Interviewer: The starting design is a 68-residue minibinder against sulfiredoxin, from a chordate.

The target sequence is: MANKKTEDTSTSIHSGHIQDVHTMPMKYLIRPFPSELDQNKVKSLMETLEDKELESSVPPIDVLWIKGREGGDYFYSFGGCHRYEAHKVLSRENIKVKLVRGNQEMLRTYLGASTPNLK

The starting binder is: MKRLTESQLEFIRIFAYNADDAGELLRFLRRFSPEDVRLARSEIEEGILREVPRGEARQYFKVLRRYQ

Predicted complex (target, then binder):
């Protein structure tokens, strides 16, 4: 019910080659490593996010969506560090994401021996 | 010899150009062997040309020169 009235969110997955873009609570994003930030870029993105005419120009971040062994959903965020930080400093509950289906093998490529056993 | 599966290579390709700047790209790519990055390099370059503004792309390509 919550997103029934989402104006610009398209559910079409046909002929337009529409990206699988969603709005997602930031609390579900897992970022396993600290970021190195350019504070001028964070500030610029915060200004863009607060401008109602420009906010939609901020691209969604790519998020790796993994189903665990027991059906849990895990959403890993790699990259997009300034976009993520700008939302966090502004205390935004949600962020636009582009979901990329993945698996534990892809995650292990990045995390190596630190890869958790996802349930 | 070390090798990655096709899924692992695809992961590198997809997430490399999600970086917000060349520094983030470098930090992402440094976690993989140079050989693995080279296997994905053409796709990463194509993503940069498609997704990164022209004024910024030079610094991204500078990162990729490490992997020729």
């Amino acid at each position: 019910m919550a997103n029934k009235k989402t104006e610009d969110t398209s559910t079409s997955i046909h002929s337009g080659h529409i990206q699988d873009v969603h709005t997602m609570p930031m609390k579900y994003l897992i970022r396993p490593f600290p970021s190195e930030l350019d504070q001028n870029k964070v500030k610029s993105l915060m200004e863009t996010l607060e401008d109602k005419e420009l906010e939609s120009s901020v691209p969604p971040i790519d998020v790796l969506w993994i189903k665990g062994r027991e059906g849990g959903d895990y959403f890993y965020s790699f990259g997009g560090c300034h976009r993520y930080e700008a939302h966090k400093v502004l205390s935004r509950e949600n962020i636009k994401v582009k979901l990329v289906r993945g698996n534990q093998e892809m995650l292990r490529t990045y995390l190596g021996a630190s890869t958790p056993n996802l349930k | 010899m070390k090798r990655l599966t096709e899924s692992q290579l695809e992961f590198i390709r997809i997430f490399a150009y999600n970086a917000d700047d060349a520094g983030e790209l470098l930090r992402f790519l440094r976690r993989f062997s140079p050989e693995d990055v080279r296997l994905a390099r053409s796709e990463i370059e194509e993503g940069i040309l498609r997704e990164v503004p022209r004024g910024e792309a030079r610094q991204y390509f500078k990162v990729l020169r490490r992997y020729q």

How does it sit?

Designer: The structures and outcomes here are all computed predictions, not measurements. The binder's first helix lays F11, I14 and F15 on a largely hydrophobic target surface that includes L64, F78, V100, M106 and Y110. Binder N18, D20 and E24 form hydrogen bonds around the target's G80 to R83, where a loop runs into a helix. From the second helix, binder R27 pairs with target E36, while binder F28, R31 and the adjoining F32 gather around target Y110. This is our template, and each trial is compared with whichever template is current.

Interviewer: What happens with E24S/R27H?

Designer: Predicted binding is much weaker. In the template, binder E24 hydrogen-bonds to the backbone of target G80 and C81, and binder R27 forms a salt bridge with target E36. The variant has no reliable placement. Both replacements are shorter and probably fall short of those partners, though their effects can't be separated.

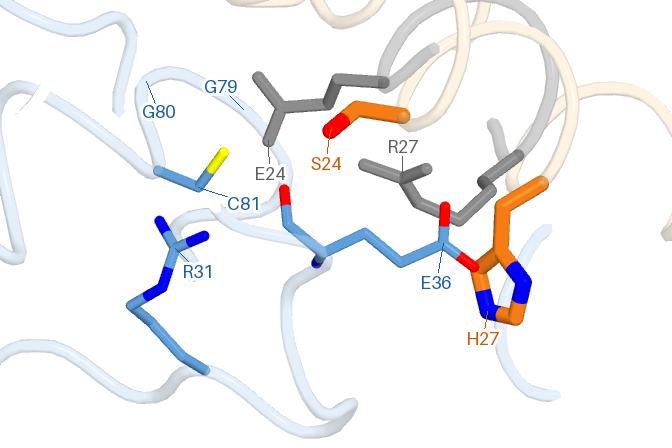
E24S/R27H near target E36, G80 and C81, with old side chains in gray, new ones in orange and target residues in blue. Throughout, dashed lines are the polar contacts of just the one model drawn; the text follows the consensus of the predictions, so the two can differ.

Interviewer: And F11L/R50Y?

Designer: That pair is computed to be unfavorable, and its pose is uncertain. Binder F11 nestles among target L64, F78, M106, T109 and Y110, whereas R50, in the binder's third helix, has no lasting contact. Leucine may fill the hydrophobic site less well than a ring, but R50Y could contribute too.

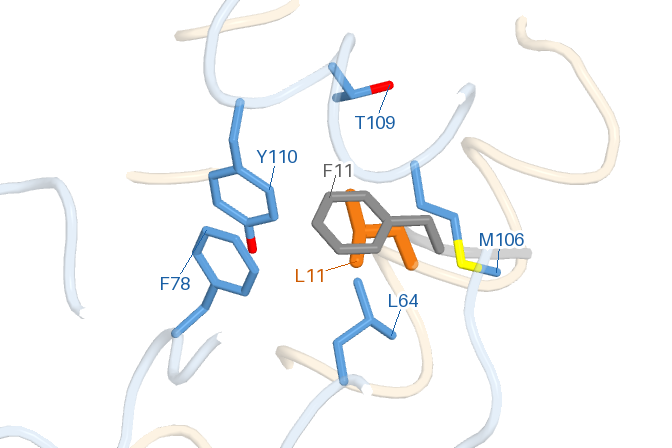
F11L beside target L64, F78, M106 and Y110.

Interviewer: What about F11W alone?

Designer: It is predicted to be strongly deleterious. No dependable pose emerges, so I can only infer that tryptophan's double ring is too bulky for the space between target L64, F78 and Y110. Being aromatic and hydrophobic is apparently not enough here.

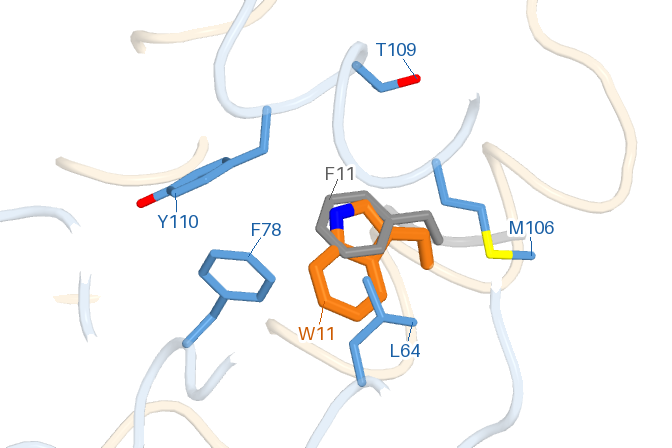
F11W laid onto the template's pose, with target L64, F78, M106 and Y110.

Interviewer: How does D21H/E24M/R31G fare?

Designer: It is expected to be a much weaker binder, with no settled placement. Binder D21 only grazes target K41 and H82. Methionine cannot reproduce E24's carboxylate hydrogen bonds, and glycine removes the binder R31 side chain that rests on target F33 and Y110. Glycine also tends to loosen a helix, so several causes are plausible.

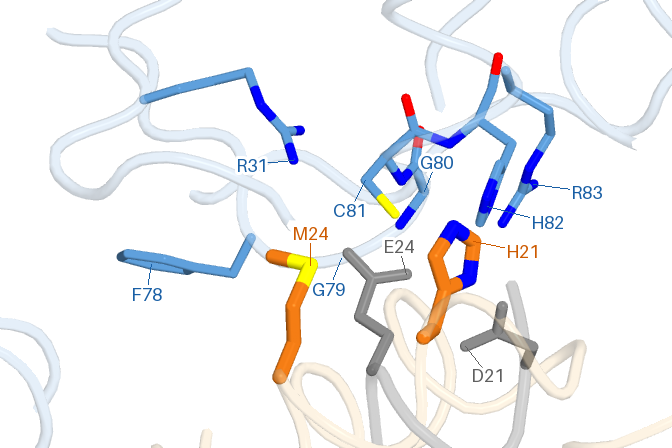
E24M and D21H laid onto the template's pose, near target G80, C81 and H82.

Interviewer: Next is Q8R/F11W/F28Y.

Designer: Predicted binding is far weaker, and the pose is unresolved. In the template, binder Q8 hydrogen-bonds to target T109, and binder F28 leans on target Y110. Since F11W is already so costly alone, we learn little about the other mutations.

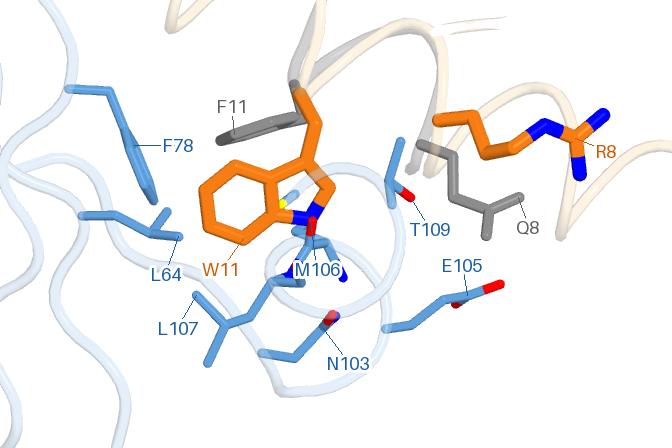
F11W and Q8R laid onto the template's pose, with target F78, E105, M106 and T109.

Interviewer: What does R31N do by itself?

Designer: The mutation is predicted to be deleterious. The binder's arginine lies along target F33 and Y110 and donates a hydrogen bond to the Y110 backbone. Asparagine is probably too short to do both, although the variant's placement is too uncertain to show that.

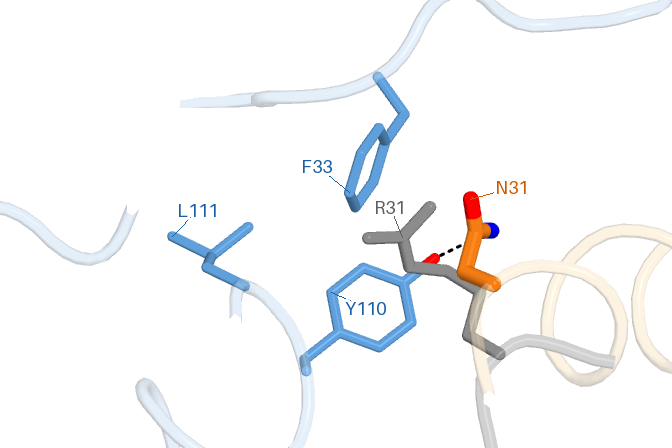
R31N beside target F33, Y110 and L111.

Interviewer: And N18D?

Designer: Predicted binding is stronger, and this becomes the template. Binder N18, at the end of the first helix, hydrogen-bonds to target R83; aspartate makes that a salt bridge. It keeps the bonds to the backbone of target D62 and G80, loses the one to F78, and now touches I61 and G79. It also sits near the negative charge of target D62, but pairing with R83 appears to outweigh that repulsion.

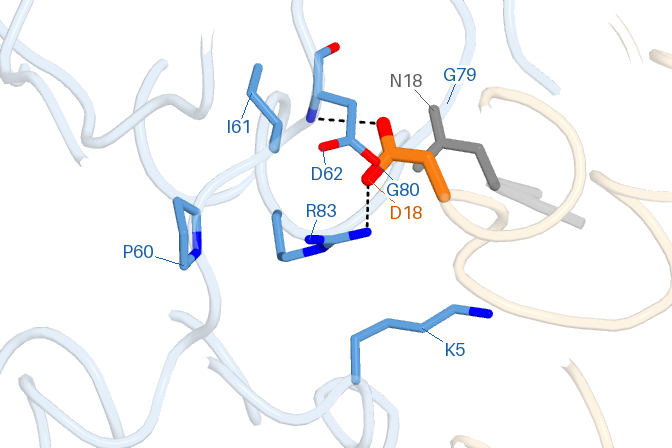
N18D among target I61, D62, G80 and R83.

Interviewer: What comes of I14H/P53V?

Designer: This is expected to be a weaker binder. Histidine still touches target V100, as binder I14 does, but a polar ring may suit that hydrophobic partner less well. Replacing the binder's loop residue P53 also loses a contact with target K4. Either could be responsible.

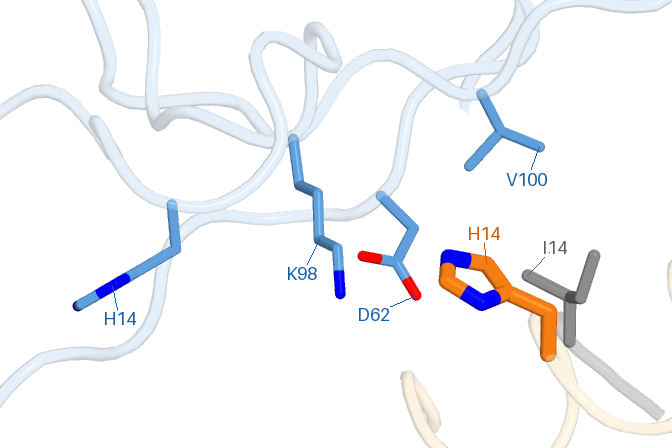
I14H near target D62, K98 and V100.

Interviewer: How about E10F/R27F/R50N?

Designer: The combination is computed to be unfavorable, with no trustworthy pose. Binder E10 and R50 have no regular partners on the target. That makes R27F the natural suspect, since phenylalanine cannot form the salt bridge with target E36, but this trial doesn't isolate it.

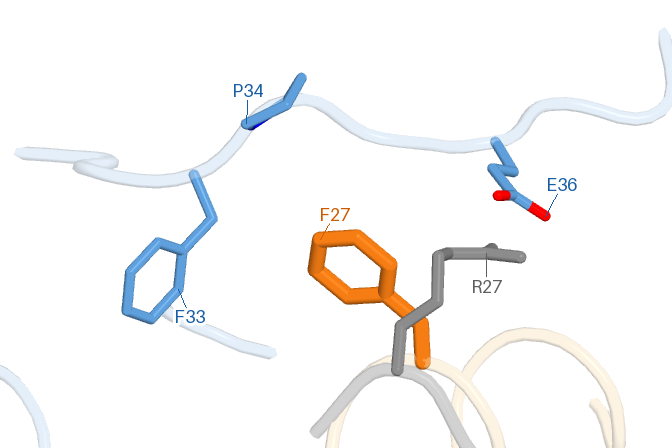
R27F near target F33, P34 and E36.

Interviewer: And E51L on its own?

Designer: Predicted binding is much weaker. Binder E51, in the third helix, only brushes target K4 and K5, and the variant cannot be placed reliably. Losing an attraction to those lysines might matter, but such light contacts don't explain so large a change.

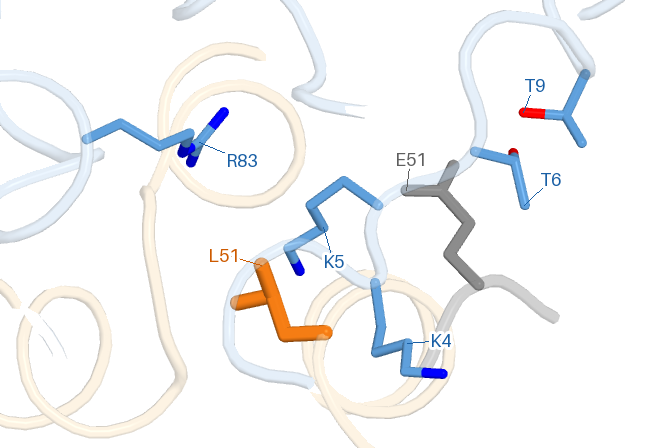
E51L laid onto the template's pose, near target K4, K5 and T6.

Interviewer: What is the result for Q8T/E10L/A19Q?

Designer: It is predicted to be neutral, so the template stays. Binder T8 still touches target T109 but lacks glutamine's hydrogen bond. Binder L10 finds target M106, and binder Q19 bonds to the backbone of target F78. The pose shifts: binder D20 gains a hydrogen bond to target H82, while binder E24 loses its bond to target G80. Gains and losses may roughly cancel.

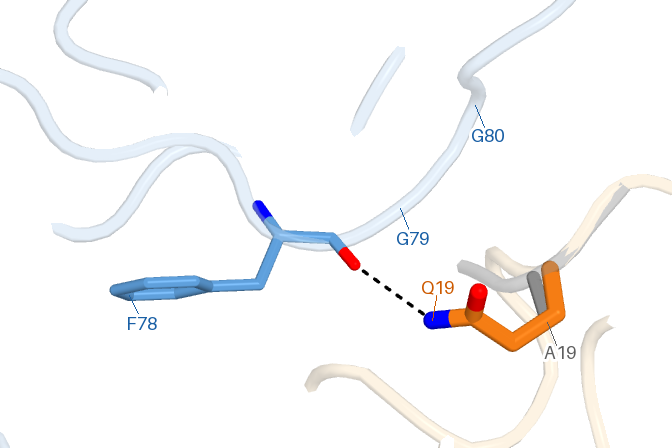
A19Q beside target F78, G79 and G80.

Interviewer: Then comes Y17L/D36N/R41A.

Designer: This is expected to be a much stronger binder, and it becomes the template. Binder Y17's backbone hydrogen bond to target K5 disappears, and none of the new residues holds a steady contact. Elsewhere, binder R31 regains the bond to the target Y110 backbone seen in the starting design. Those changes hardly account for the gain. The mutations may help the binder's own fold, but none can be credited individually.

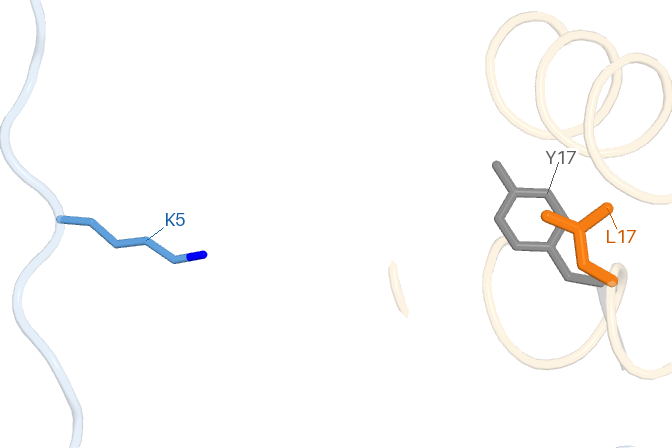
Y17L near target K5.

Interviewer: What about D20H/R27Y?

Designer: The pair is predicted to be highly deleterious. Binder D20, in the loop after the first helix, accepts backbone hydrogen bonds from target C81, H82 and R83 and forms a salt bridge with R83. A small carboxylate suits the exposed amide groups at the start of a helix; histidine merely skims target L45 and R83. Binder Y27 bonds to the backbone of target P34 in place of the E36 salt bridge. The pose shifts, and binder F11 loses touch with target L64.

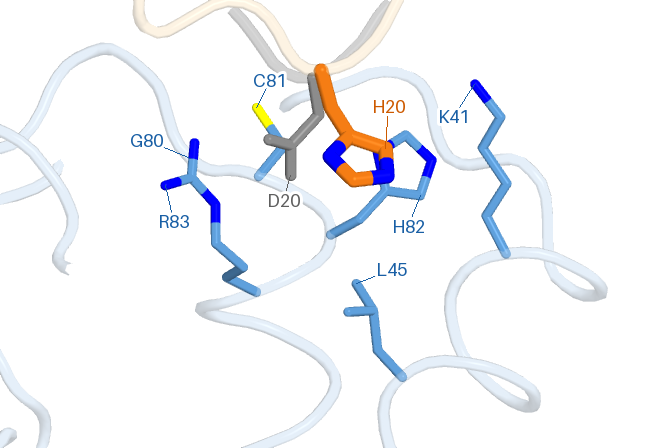
D20H near target L45, C81, H82 and R83.

Interviewer: And F11N/F15I/R31N?

Designer: Predicted binding is far weaker. The binder moves to a different pose, with its N11 hydrogen-bonding to target S44 and E47, its I15 against target L45 and T48, and its N31 against target S57. In the template, binder F15 covers target D62, V63, L64, F78 and V100, next to F11. Removing both rings probably leaves too little to hold that hydrophobic surface, and R31N is unfavorable alone on the starting design.

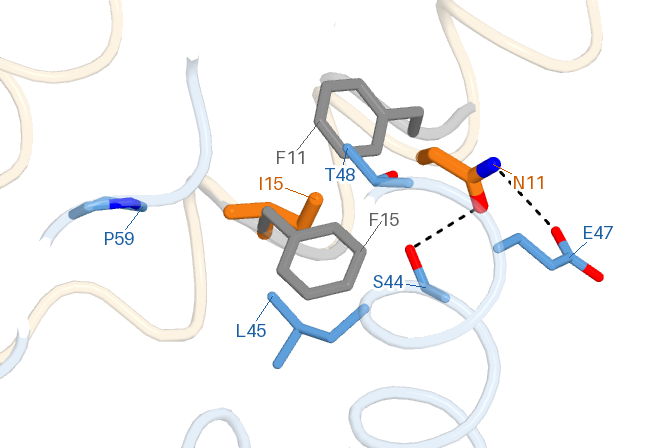
F11N and F15I with the old binder laid onto the new pose, near target S44, L45, E47 and T48.

Interviewer: How does R27L/R31A turn out?

Designer: It is computed to be very unfavorable. Binder L27 loses the salt bridge and hydrogen bond to target E36 and only grazes target P34. Binder A31 still touches target F33 and Y110, but loses the hydrogen bond to the Y110 backbone. This suggests that the arginines' polar tips matter, though I can't divide the cost between them.

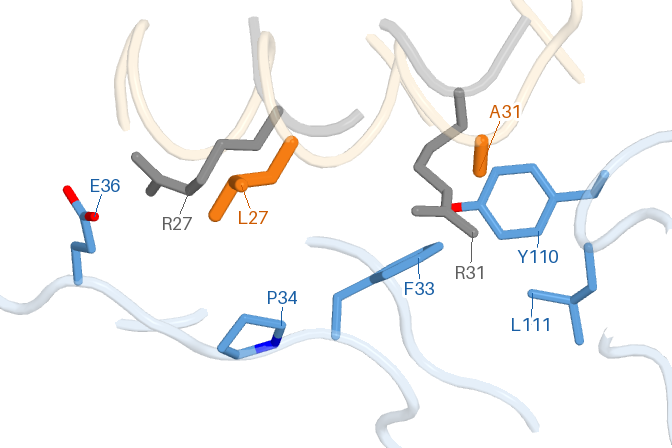
R31A and R27L near target F33, P34, E36 and Y110.

Interviewer: What happens with F15I/D18H/R27H?

Designer: We get what is expected to be a far weaker binder, without a credible pose. The mutations remove binder F15's ring from the target's strands, and the charges through which binder D18 and R27 pair with target R83 and E36. Any of those losses could contribute.

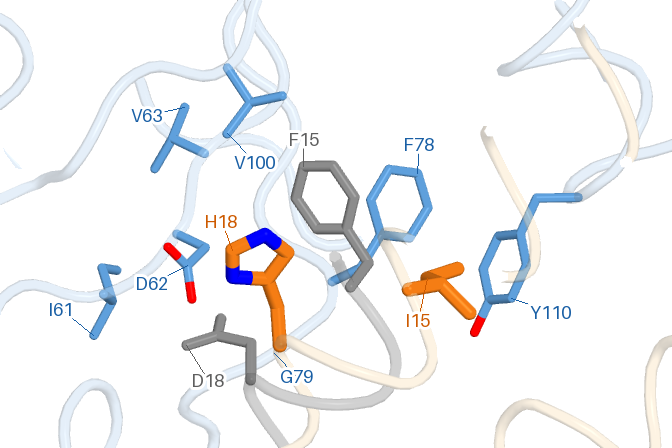
D18H and F15I near target D62, V63, F78 and V100.

Interviewer: And D20Q/R31V?

Designer: Predicted binding is much weaker, and the placement is unclear. Glutamine is longer than aspartate and uncharged, so it probably fits poorly against target C81 to R83. Valine at binder position 31 has no side-chain donor for the target Y110 backbone. The two effects are entangled.

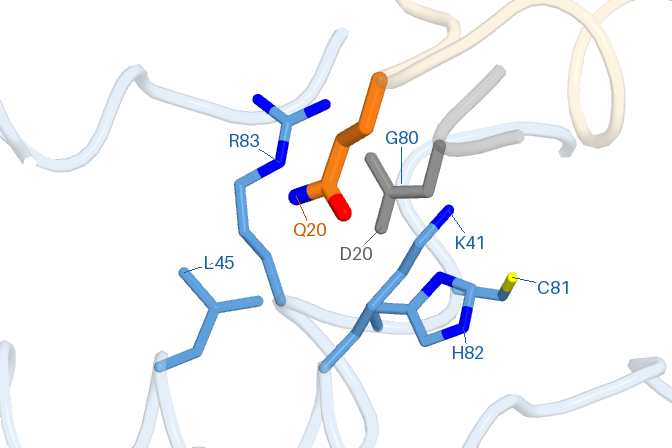
D20Q beside target G80, C81, H82 and R83.

Interviewer: What does M1Q/E51L do?

Designer: It is predicted to be beneficial and becomes the template. Neither original residue has a steady contact at this stage. Now binder Q1 hydrogen-bonds to the backbone of target T109, while binder L51 rests against target M1 and K4 and forms a backbone hydrogen bond with target K5. Binder L17's backbone also bonds to target K4. E51L alone is strongly unfavorable on the earlier template, so its effect may depend on M1Q or on the intervening Y17L/D36N/R41A.

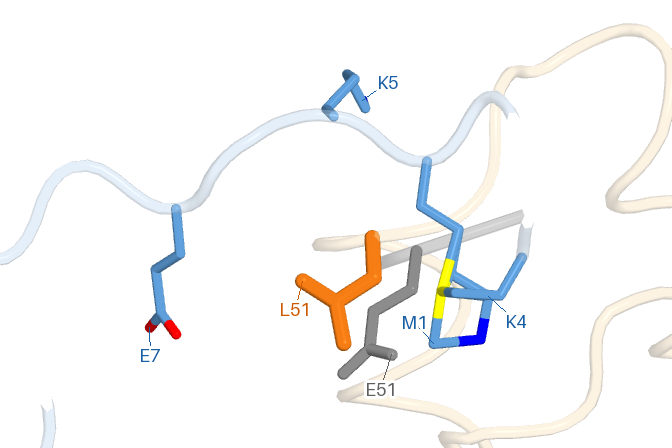
E51L near target M1, K4 and K5.

Interviewer: How about F32A?

Designer: That mutation is computed to be highly unfavorable. Binder F32, just past the second helix, lies against target T109 and Y110. The variant has no convincing pose, but alanine presumably leaves that surface uncovered, and it may also deprive the binder's neighboring side chains of support.

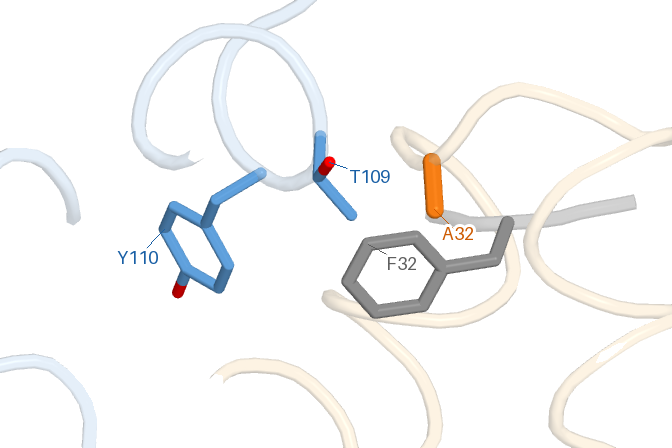
F32A beside target T109 and Y110.

Interviewer: Which design is best overall?

Designer: The template carrying M1Q/Y17L/N18D/D36N/R41A/E51L. Its predicted binding is much stronger than the starting design's, and its interface is modelled with confidence.

Its sequence is: QKRLTESQLEFIRIFALDADDAGELLRFLRRFSPENVRLAASEIEEGILRLVPRGEARQYFKVLRRYQ

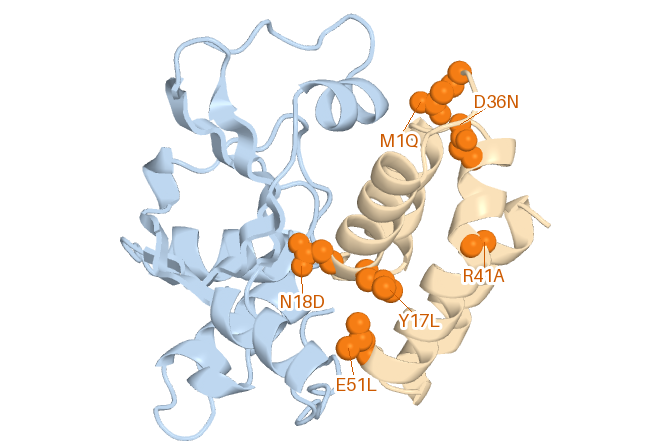
The final complex, with the target in pale blue, the binder in pale orange and side chains that differ from the start as orange spheres.

Interviewer: So what does this target want from a binder?

Designer: The predictions favor phenylalanines at binder positions 11, 15 and 32, covering the surface from target L64, F78 and V100 across to Y110, with I14 and F28 alongside. They favor aspartates at binder 18 and 20 to pair with target R83, and glutamate at 24 for the backbone of target G80 and C81. They also favor arginines at binder 27 and 31, reaching target E36 and the Y110 backbone.

Single mutations give the clearest guidance: prefer aspartate to asparagine at binder 18, and avoid tryptophan at 11, asparagine at 31 and alanine at 32. Replacing binder F15, D20, E24 or R27 also goes with weaker predicted binding, though only ever in combination, and positions 14 and 28 are no more firmly established. Binder L17, N36 and A41 are favored as a group, for unclear reasons. Leucine at binder 51, against the target's N-terminus, is favored only together with Q1 on the later template, so it shouldn't be treated as a general rule.